Mutating a nanobody against a streptococcal PTS EIIA protein

The target was a PTS EIIA type-2 domain-containing protein from Streptococcus.

Target sequence: MSSDLIKKVFIGESFQEVKDVYRFLAEEIDASISQDLAKKLLVREQLANIQIDKQTVLPHLESSQLRQSQLLILRLAEPIKDWSETIKDIRLVICLALKTNEDRAVKEQIRGFMTKLAAAAYVEKLLTDSKANIEKML

Starting nanobody, numbered sequentially rather than by an antibody scheme: ELQLVESGGGLVQAGGSLTVSCAASGRIFLSYTLGWSRQAPGKERELVAVIDMFGETIYADTVKGRFTISRDNAKNTLYLQMNSLKPEDTAMYYCAAKVPTATRFAYWGQGTQVTVSG

Predicted complex (target, then binder):
């Protein structure tokens, strides 16, 4: 059934630099096209600011090659101090991979999540809560 | 906090075209439903076009077929392409945003003037 948003939570991961984060996320999304997905994430970041809170970025991509849309929550064991020239001290990476022409039911799940992100308290819980609790609140 | 700044307004002849832009800063642009509203002197503000995070659009009947709303989520920018402009389109044009589940737009720009002559 493709009527559900895929949700994945990773706590305690460590990376040297942003390109390694994007390679990890791309592999978890779809290993068979991961090089293309990682390139999309990196190129997209060069075009616009992806920071949504003090320690949080939301890289995103859209692709017709995806079978399902996915939401990946990645909390880093150590912050990446210099994410870019303007983005510093990132600990939480929220990645949204959108399937082109997604089903309405999945779009509503994404809208619900994005509405919750507007609240700083929700982002704080993603930064601090246990994996099990984060999975329940997605 | 989300901040919205419009640009690109100006004077244009009837039948002409103009694109206005809205740059967003602060909070993430992707999560918002975005829109353009306009207000002519002495008139109520009216919603012109709306676009959600998935690119789905709604237009006022008065602009349908002539105006195109679009968003570039990578650049945090909202656009309104206005074609076949009429003197009646003369107004201050405002960029607006709301979270997807809200019924009312909560964030507004200061506006950019569009004046259609002839």
């Amino acid at each position: 059934m493709s009527s559900d948003l895929i949700k994945k939570v990773f706590i305690g991961e460590s990376f040297q630099e942003v390109k390694d984060v994007y390679r990890f996320l791309a592999e978890e999304i779809d290993a068979s096209i991961s090089q293309d997905l990682a390139k999309k994430l990196l190129v997209r970041e060069q075009l616009a600011n992806i920071q949504i809170d003090k320690q949080t970025v939301l890289p995103h991509l859209e692709s017709s090659q995806l079978r399902q849309s996915q939401l990946l929550i990645l909390r880093l064991a150590e912050p990446i101090k210099d994410w870019s020239e303007t983005i510093k001290d990132i600990r939480l990476v929220i990645c949204l991979a959108l399937k082109t022409n997604e089903d309405r039911a999945v779009k509503e799940q994404i809208r619900g999540f994005m509405t919750k992100l507007a609240a700083a308290a929700y982002v704080e819980k993603l930064l601090t809560d246990s994996k099990a609790n984060i999975e329940k609140m997605l | 906090e989300l901040q919205l700044v419009e640009s690109g307004g100006g004077l244009v002849q009837a039948g002409g075209s103009l694109t206005v832009s809205c740059a967003a800063s602060g909070r993430i642009f992707l999560s918002y439903t975005l829109g353009w509203s306009r207000q002519a002197p002495g008139k109520e503000r009216e919603l012109v076009a709306v676009i959600d995070m998935f690119g789905e659009t709604i237009y006022a009947d008065t602009v349908k077929g002539r105006f195109t709303i679009s968003r570039d989520n990578a650049k945090n920018t909202l656009y309104l392409q206005m074609n076949s402009l009429k003197p009646e389109d003369t107004a201050m044009y405002y960029c607006a945003a709301k979270v997807p589940t809200a019924t009312r737009f909560a964030y507004w720009g200061q506006g950019t003037q569009v004046t259609v002559s002839g």

All structures and binding outcomes here were computed, not measured.

Trial 1 made S31G, D52Y and V99N, and the predicted binding was looser than that of the starting design. S31 in CDR1 had rested against target M114, D52 in CDR2 had formed a salt bridge with target R111, and V99 in CDR3 had touched target T115. The variant could not be placed reliably. Losing the charge pair may have hurt, but all three loops changed together, and none of the mutations was kept.

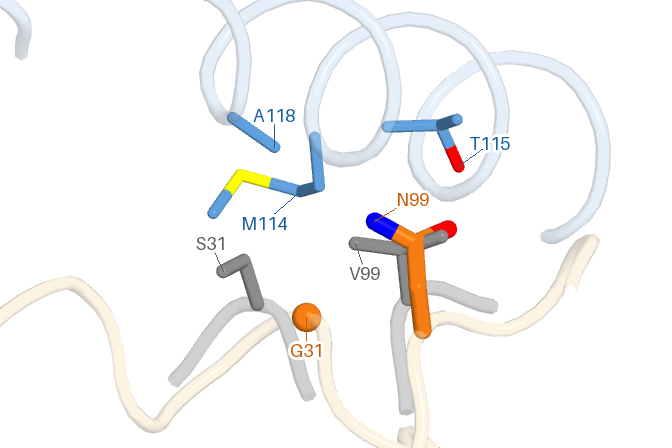
V99N and S31G near target M114, T115 and A118, with old side chains gray, new ones orange and target residues blue. The close-ups each come from a single predicted structure, whose polar contacts are dashed; the text goes by what most predictions agree on, which may be fewer bonds.

Trial 2 combined I28V, L30E and P100L, and the modelled hold on the target was far looser. I28 had sat against target I52 and L58, L30 against target H60 and M114, and P100 against target R111 and T115. No dependable pose emerged. A carboxylate in the largely nonpolar surroundings of position 30 was a plausible liability, though it was not tested alone.

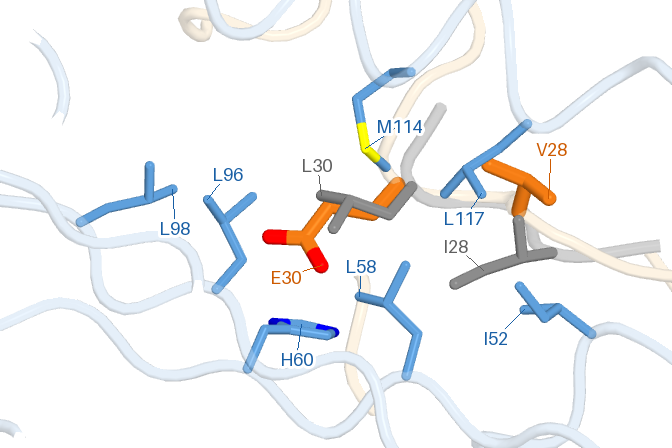
L30E and I28V overlaid on the earlier pose, near target I52, L58, H60 and M114.

With E56L in trial 3, the predicted association deteriorated. E56 in CDR2 had made salt bridges to K107 and R111, one turn apart on a target helix. Leucine has no charge to offer either, which probably explains the setback, although its own position was too uncertain to read.

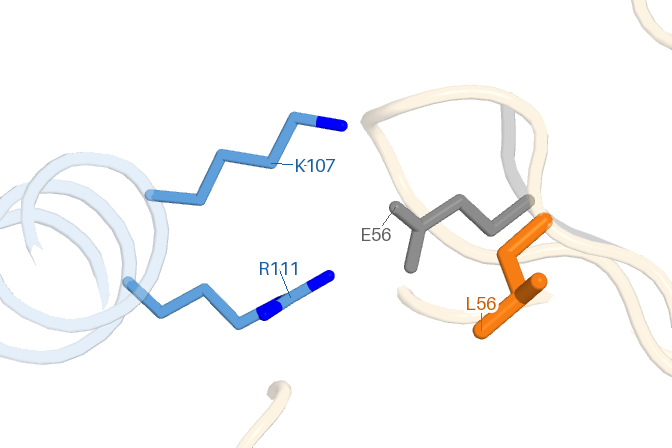
E56L beside target K107 and R111.

With S31P and E56D in place, the trial 4 binder roughly matched the starting design in the predictions. P31 touched target M114 as serine had, while the shorter D56 kept the salt bridge to target K107 but not to R111. Elsewhere, I28 gained contact with target I50, T101 gained a hydrogen bond to target T115, and L30 lost target M114. Keeping a negative charge may have made the swap tolerable, but the starting design stayed the best so far.

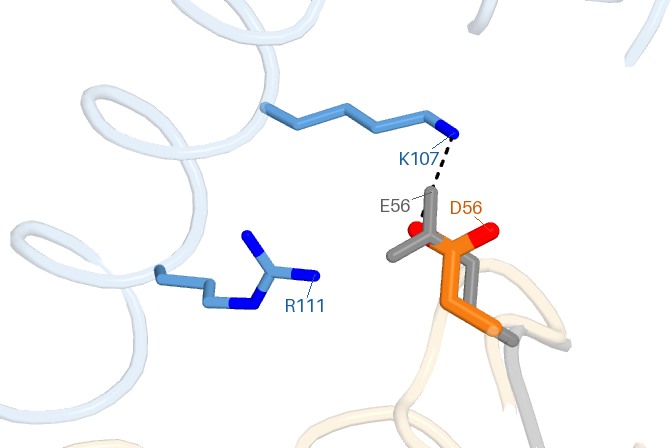
E56D beside target K107 and R111.

When I28N, L30I and S31L were applied to CDR1 in trial 5, binding was predicted to strengthen. N28 kept target I52 but lost L58, and I30 moved from target H60 and M114 to L58. L31 reached target M114, L117 and A118, where serine had met only M114. T101 gained hydrogen bonds to target T115, while R27 traded its bonds to target D53, L117 and A118 for contact with Q51. Leucine's wider cover of nonpolar surface may have helped, though the credit belongs to the set. All three were carried forward.

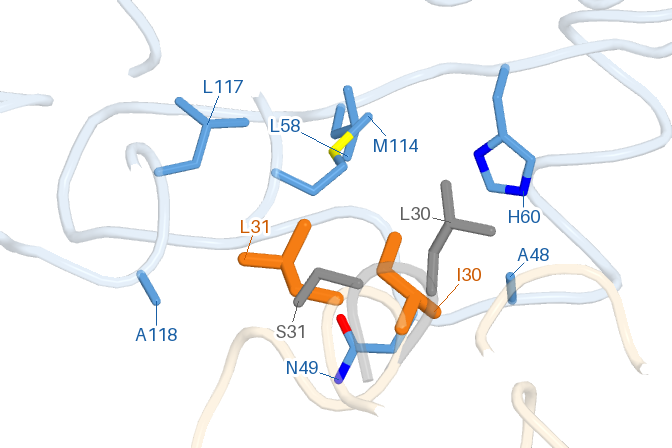
L30I and S31L among target L58, H60, M114, L117 and A118.

In trial 6, I30M, E56Q and V99H greatly weakened predicted binding relative to the best design so far. I30 had leaned on target L58 and V99 on target T115, and the new contacts could not be established. Glutamine has nearly the shape of glutamate without its charge, so losing the salt bridges to target K107 and R111 was one likely contributor.

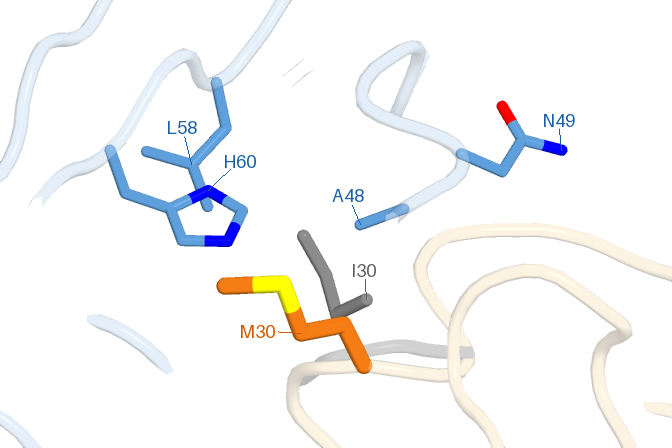
I30M overlaid on the earlier pose, near target N49, L58 and H60.

Trial 7 introduced I30V, F54Y and P100E, and computed binding was much looser. I30 had contacted target L58, F54 in CDR2 had nestled among target L98, K107, I110 and R111, and P100 had lain against target R111 and T115. A hydroxyl may fit poorly where that phenyl ring sat, and glutamate lacks proline's rigidity. Without a trustworthy pose, these remained guesses.

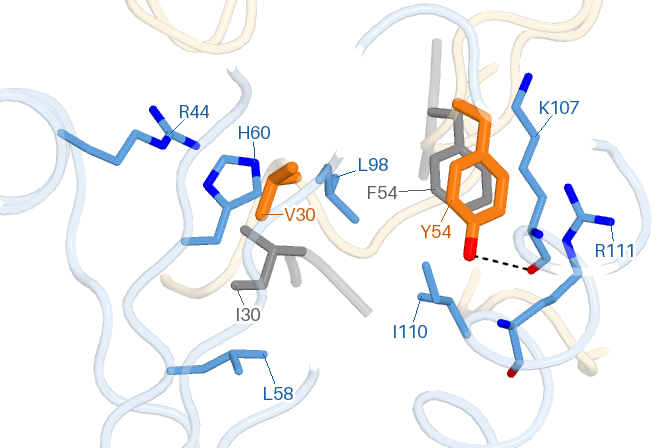
F54Y and I30V with target L58, L98, K107, I110 and R111.

The mutations in trial 8 were L31W and M53R, and the expected hold was far looser. L31 had covered target M114, L117 and A118, and M53 in CDR2 had touched target I110 and M114. The model settled on no clear arrangement. Tryptophan may have been too bulky, or arginine unsuited to a hydrophobic patch flanked by the target's positive K107 and R111.

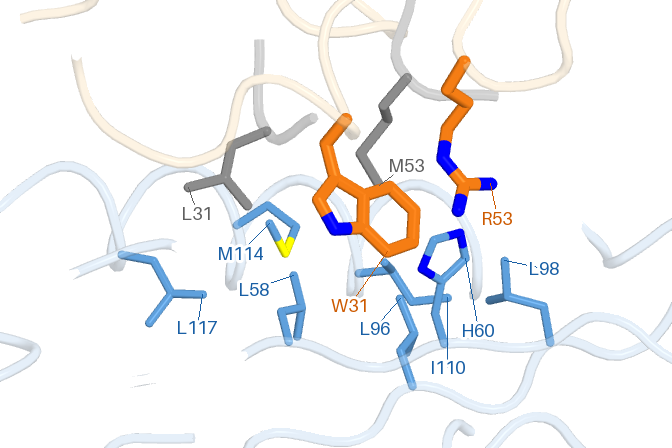
L31W and M53R near target L58, I110, M114 and L117.

With E56W in trial 9, the modelled association deteriorated sharply. There was no reliable placement for the variant, but tryptophan cannot replace the salt bridges to target K107 and R111. Aromatic rings can interact favorably with lysine and arginine, yet here that seemed a poor substitute for an acid.

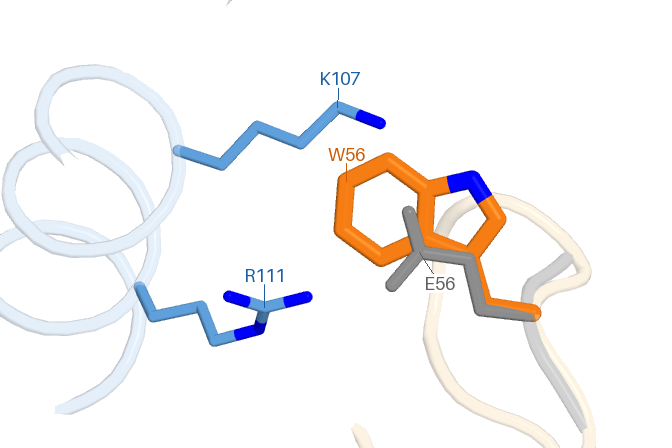
E56W overlaid on the earlier pose, beside target K107 and R111.

With I30T and L31Y, the trial 10 binder was predicted to outperform the best design so far. T30 gave up target L58 and only grazed N49. Y31 kept target M114, exchanged L117 and A118 for I52 and L58, and hydrogen-bonded to the L58 backbone. N28 also swapped its contact with target I52 for hydrogen bonds to the N49 and Q51 backbone. Tyrosine's mix of ring and hydroxyl may have suited these target loops, which offer both nonpolar side chains and accessible backbone. Both mutations were kept.

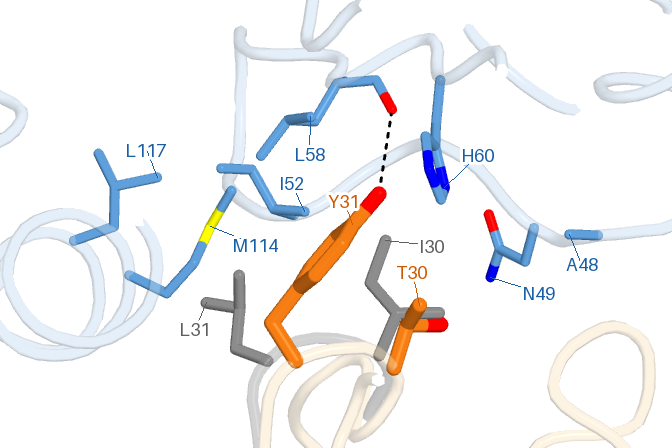
L31Y and I30T among target N49, I52, L58 and M114.

When trial 11 applied R27V and N28S, binding was expected to weaken. R27 had only brushed target L117 and A118, and V27 made similarly faint contact with target N49, Q51 and I52. S28 touched target N49 and kept the bond to its backbone, but lost the one to Q51, perhaps because serine was too short to span both. New contacts from Y31 to target H60 and from binder A74 to target L47 apparently did not compensate.

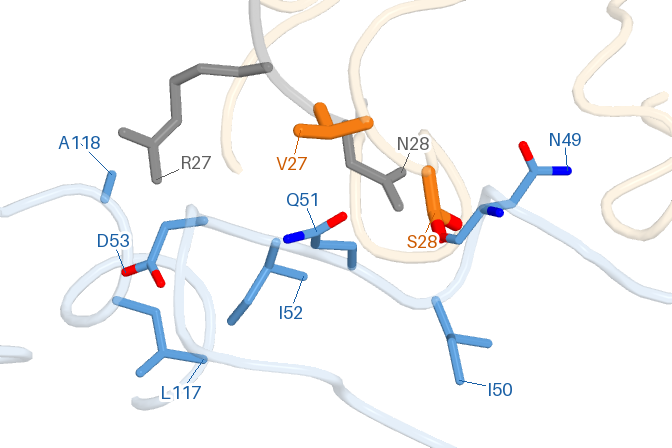
N28S and R27V near target N49, Q51, I52, L117 and A118.

In trial 12, T30I and T101S weakened computed binding by a wide margin. Position 30 went from skimming target N49 to resting on H60. In CDR3, S101 retained the hydrogen bonds and packing with target T115 but lost target R111. Threonine's extra methyl group may have mattered, but these modest contact changes did not fully explain so large a drop.

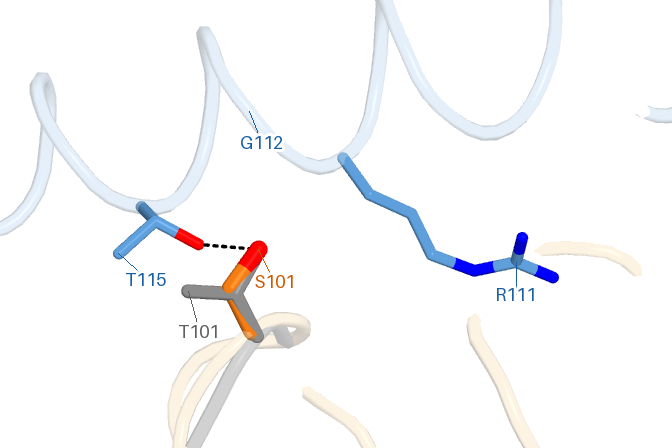
T101S beside target R111, G112 and T115.

Trial 13 made N28S, Y31F and F54R, and predicted binding was far looser. N28 had bonded to the backbone of target N49 and Q51, and Y31 to that of target L58. The new pose was unresolved, but phenylalanine lacks tyrosine's hydroxyl, and R54 would bring a positive charge to where F54 had lain against target K107 and R111. Any of the three could have contributed.

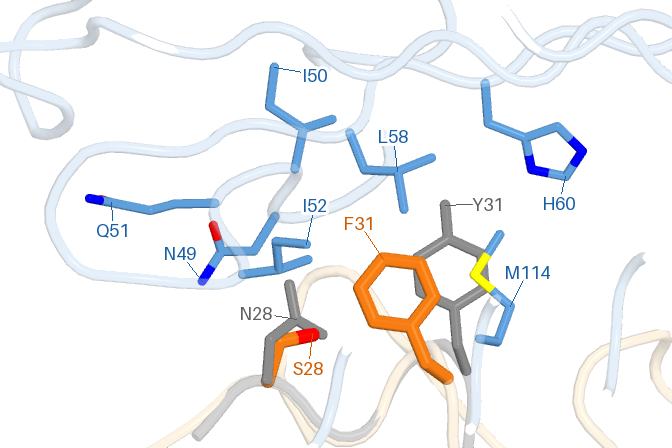
Y31F and N28S overlaid on the earlier pose, near target N49, Q51, I52 and L58.

Trial 14 tested Y31L alone, and the modelled hold became much looser. Leucine retained only target M114, losing I52, L58 and the backbone hydrogen bond. In this version of the binder, with threonine at position 30, tyrosine appeared to be an important link to the target's loops.

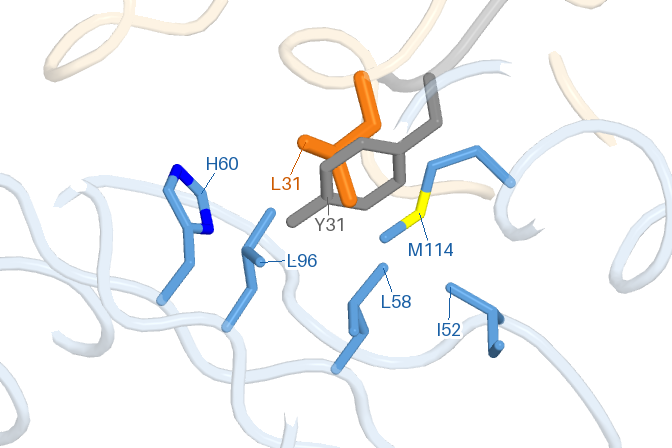
Y31L among target I52, L58, H60 and M114.

With R27V, N28D and Y32S in trial 15, the predicted association deteriorated severely. R27 had made only light contact with target L117 and A118, and Y32 with A118, whereas N28 had bonded to the backbone of target N49 and Q51. Aspartate's side chain cannot donate hydrogen bonds as asparagine's does, and Y32 might have supported the shape of CDR1. No credible pose was available to check either idea.

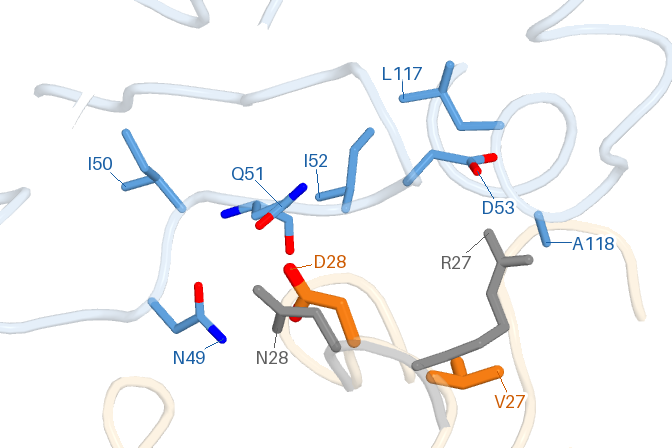
N28D and R27V overlaid on the earlier pose, near target N49, Q51, D53 and A118.

With Y31L, M53I and T103R in place, the trial 16 binder outperformed the best design so far in the predictions. L31 kept target I52 and gained L117, giving up L58 and M114. I53 lay against target R111 and M114 rather than I110 and M114. Position 103 in CDR3 had no persistent target contact before or after, while R27 regained its salt bridge to target D53 and its bond to the L117 backbone. Since Y31L alone had done badly, M53I, T103R or both presumably made the difference. All three were carried forward.

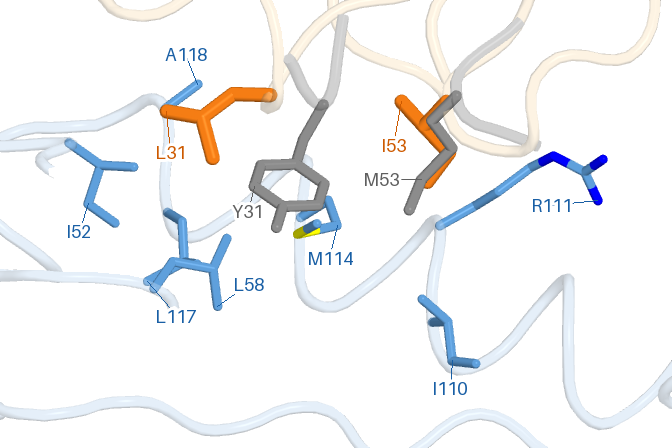
Y31L and M53I with target I52, L58, I110, R111, M114 and L117.

When R27V, Y32F and E56Y were applied in trial 17, binding was predicted to weaken greatly. R27 had paired with target D53 and bonded to the backbone of L117 and A118, Y32 had touched target A118, and E56 had paired with target K107 and R111. The variant found no convincing position. Removing salt bridges from two loops at once was a likely cause, with the part played by Y32F unknown.

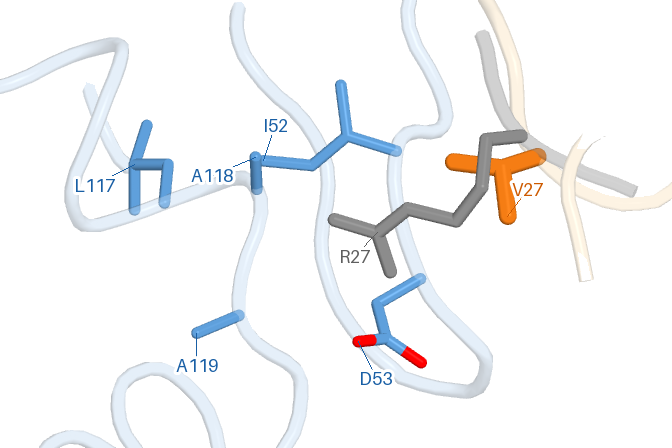
R27V overlaid on the earlier pose, near target D53, L117 and A118.

In trial 18, T30I alone strengthened predicted binding, and it was kept. T30 had lightly touched target N49, L58 and M114, and I30 lightly touched target I52, L58, H60 and M114. Isoleucine may have better matched this mostly nonpolar surface, though such faint contacts explain little. The drop in trial 12 could therefore have come from T101S or from the different background, which included Y31.

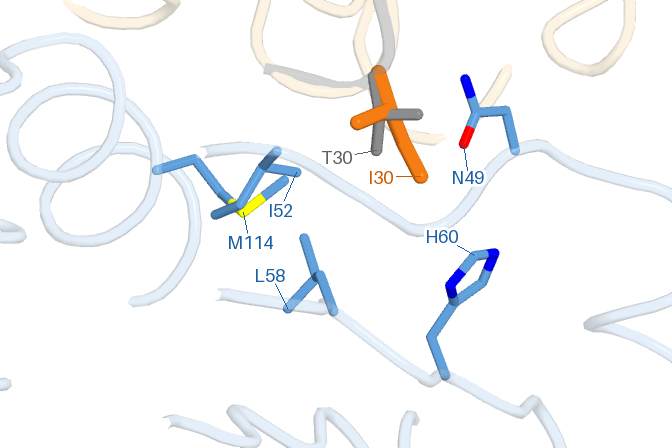
T30I among target N49, I52, L58, H60 and M114.

The trial 18 design was the best overall, with far better predicted binding than the start. It differed from the start by I28N, L30I, S31L, M53I and T103R.

Final sequence: ELQLVESGGGLVQAGGSLTVSCAASGRNFILYTLGWSRQAPGKERELVAVIDIFGETIYADTVKGRFTISRDNAKNTLYLQMNSLKPEDTAMYYCAAKVPTARRFAYWGQGTQVTVSG

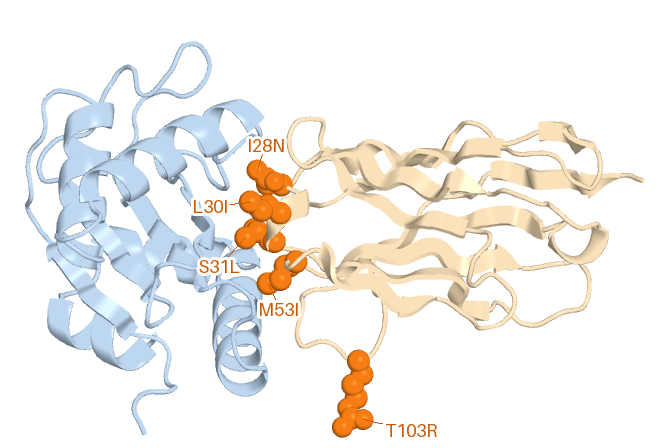
The final complex, with the target pale blue, the binder pale orange and side chains that differ from the start as orange spheres.

Against this target, the predictions favored a CDR2 that met the helix bearing target K107, R111 and M114 with both acids and nonpolar side chains. D52 and E56 supplied the salt bridges, while I53 and F54 supplied the packing. The case for an acid was clearest at position 56, where every variant with an uncharged replacement did worse. In CDR3, V99, P100 and T101 gathered around target T115, with T101 providing hydrogen bonds. Variants that changed them all lost ground, though always alongside other mutations.

In CDR1, the predictions favored R27 for target D53 and the backbone of L117 and A118, N28 for the backbone of target N49 and Q51, and hydrophobic side chains at 30 and 31 facing the target's I52, L58, M114 and L117 patch. The choice there depended on context: tyrosine at 31 did well beside T30, whereas leucine did well beside I30 or together with I53 and R103. The main thing to avoid was losing the negative charge at 56. On the weaker evidence of combined mutations, the predictions also disfavored removing R27 or D52, or putting charged residues at packing positions 30, 53, 54 and 100.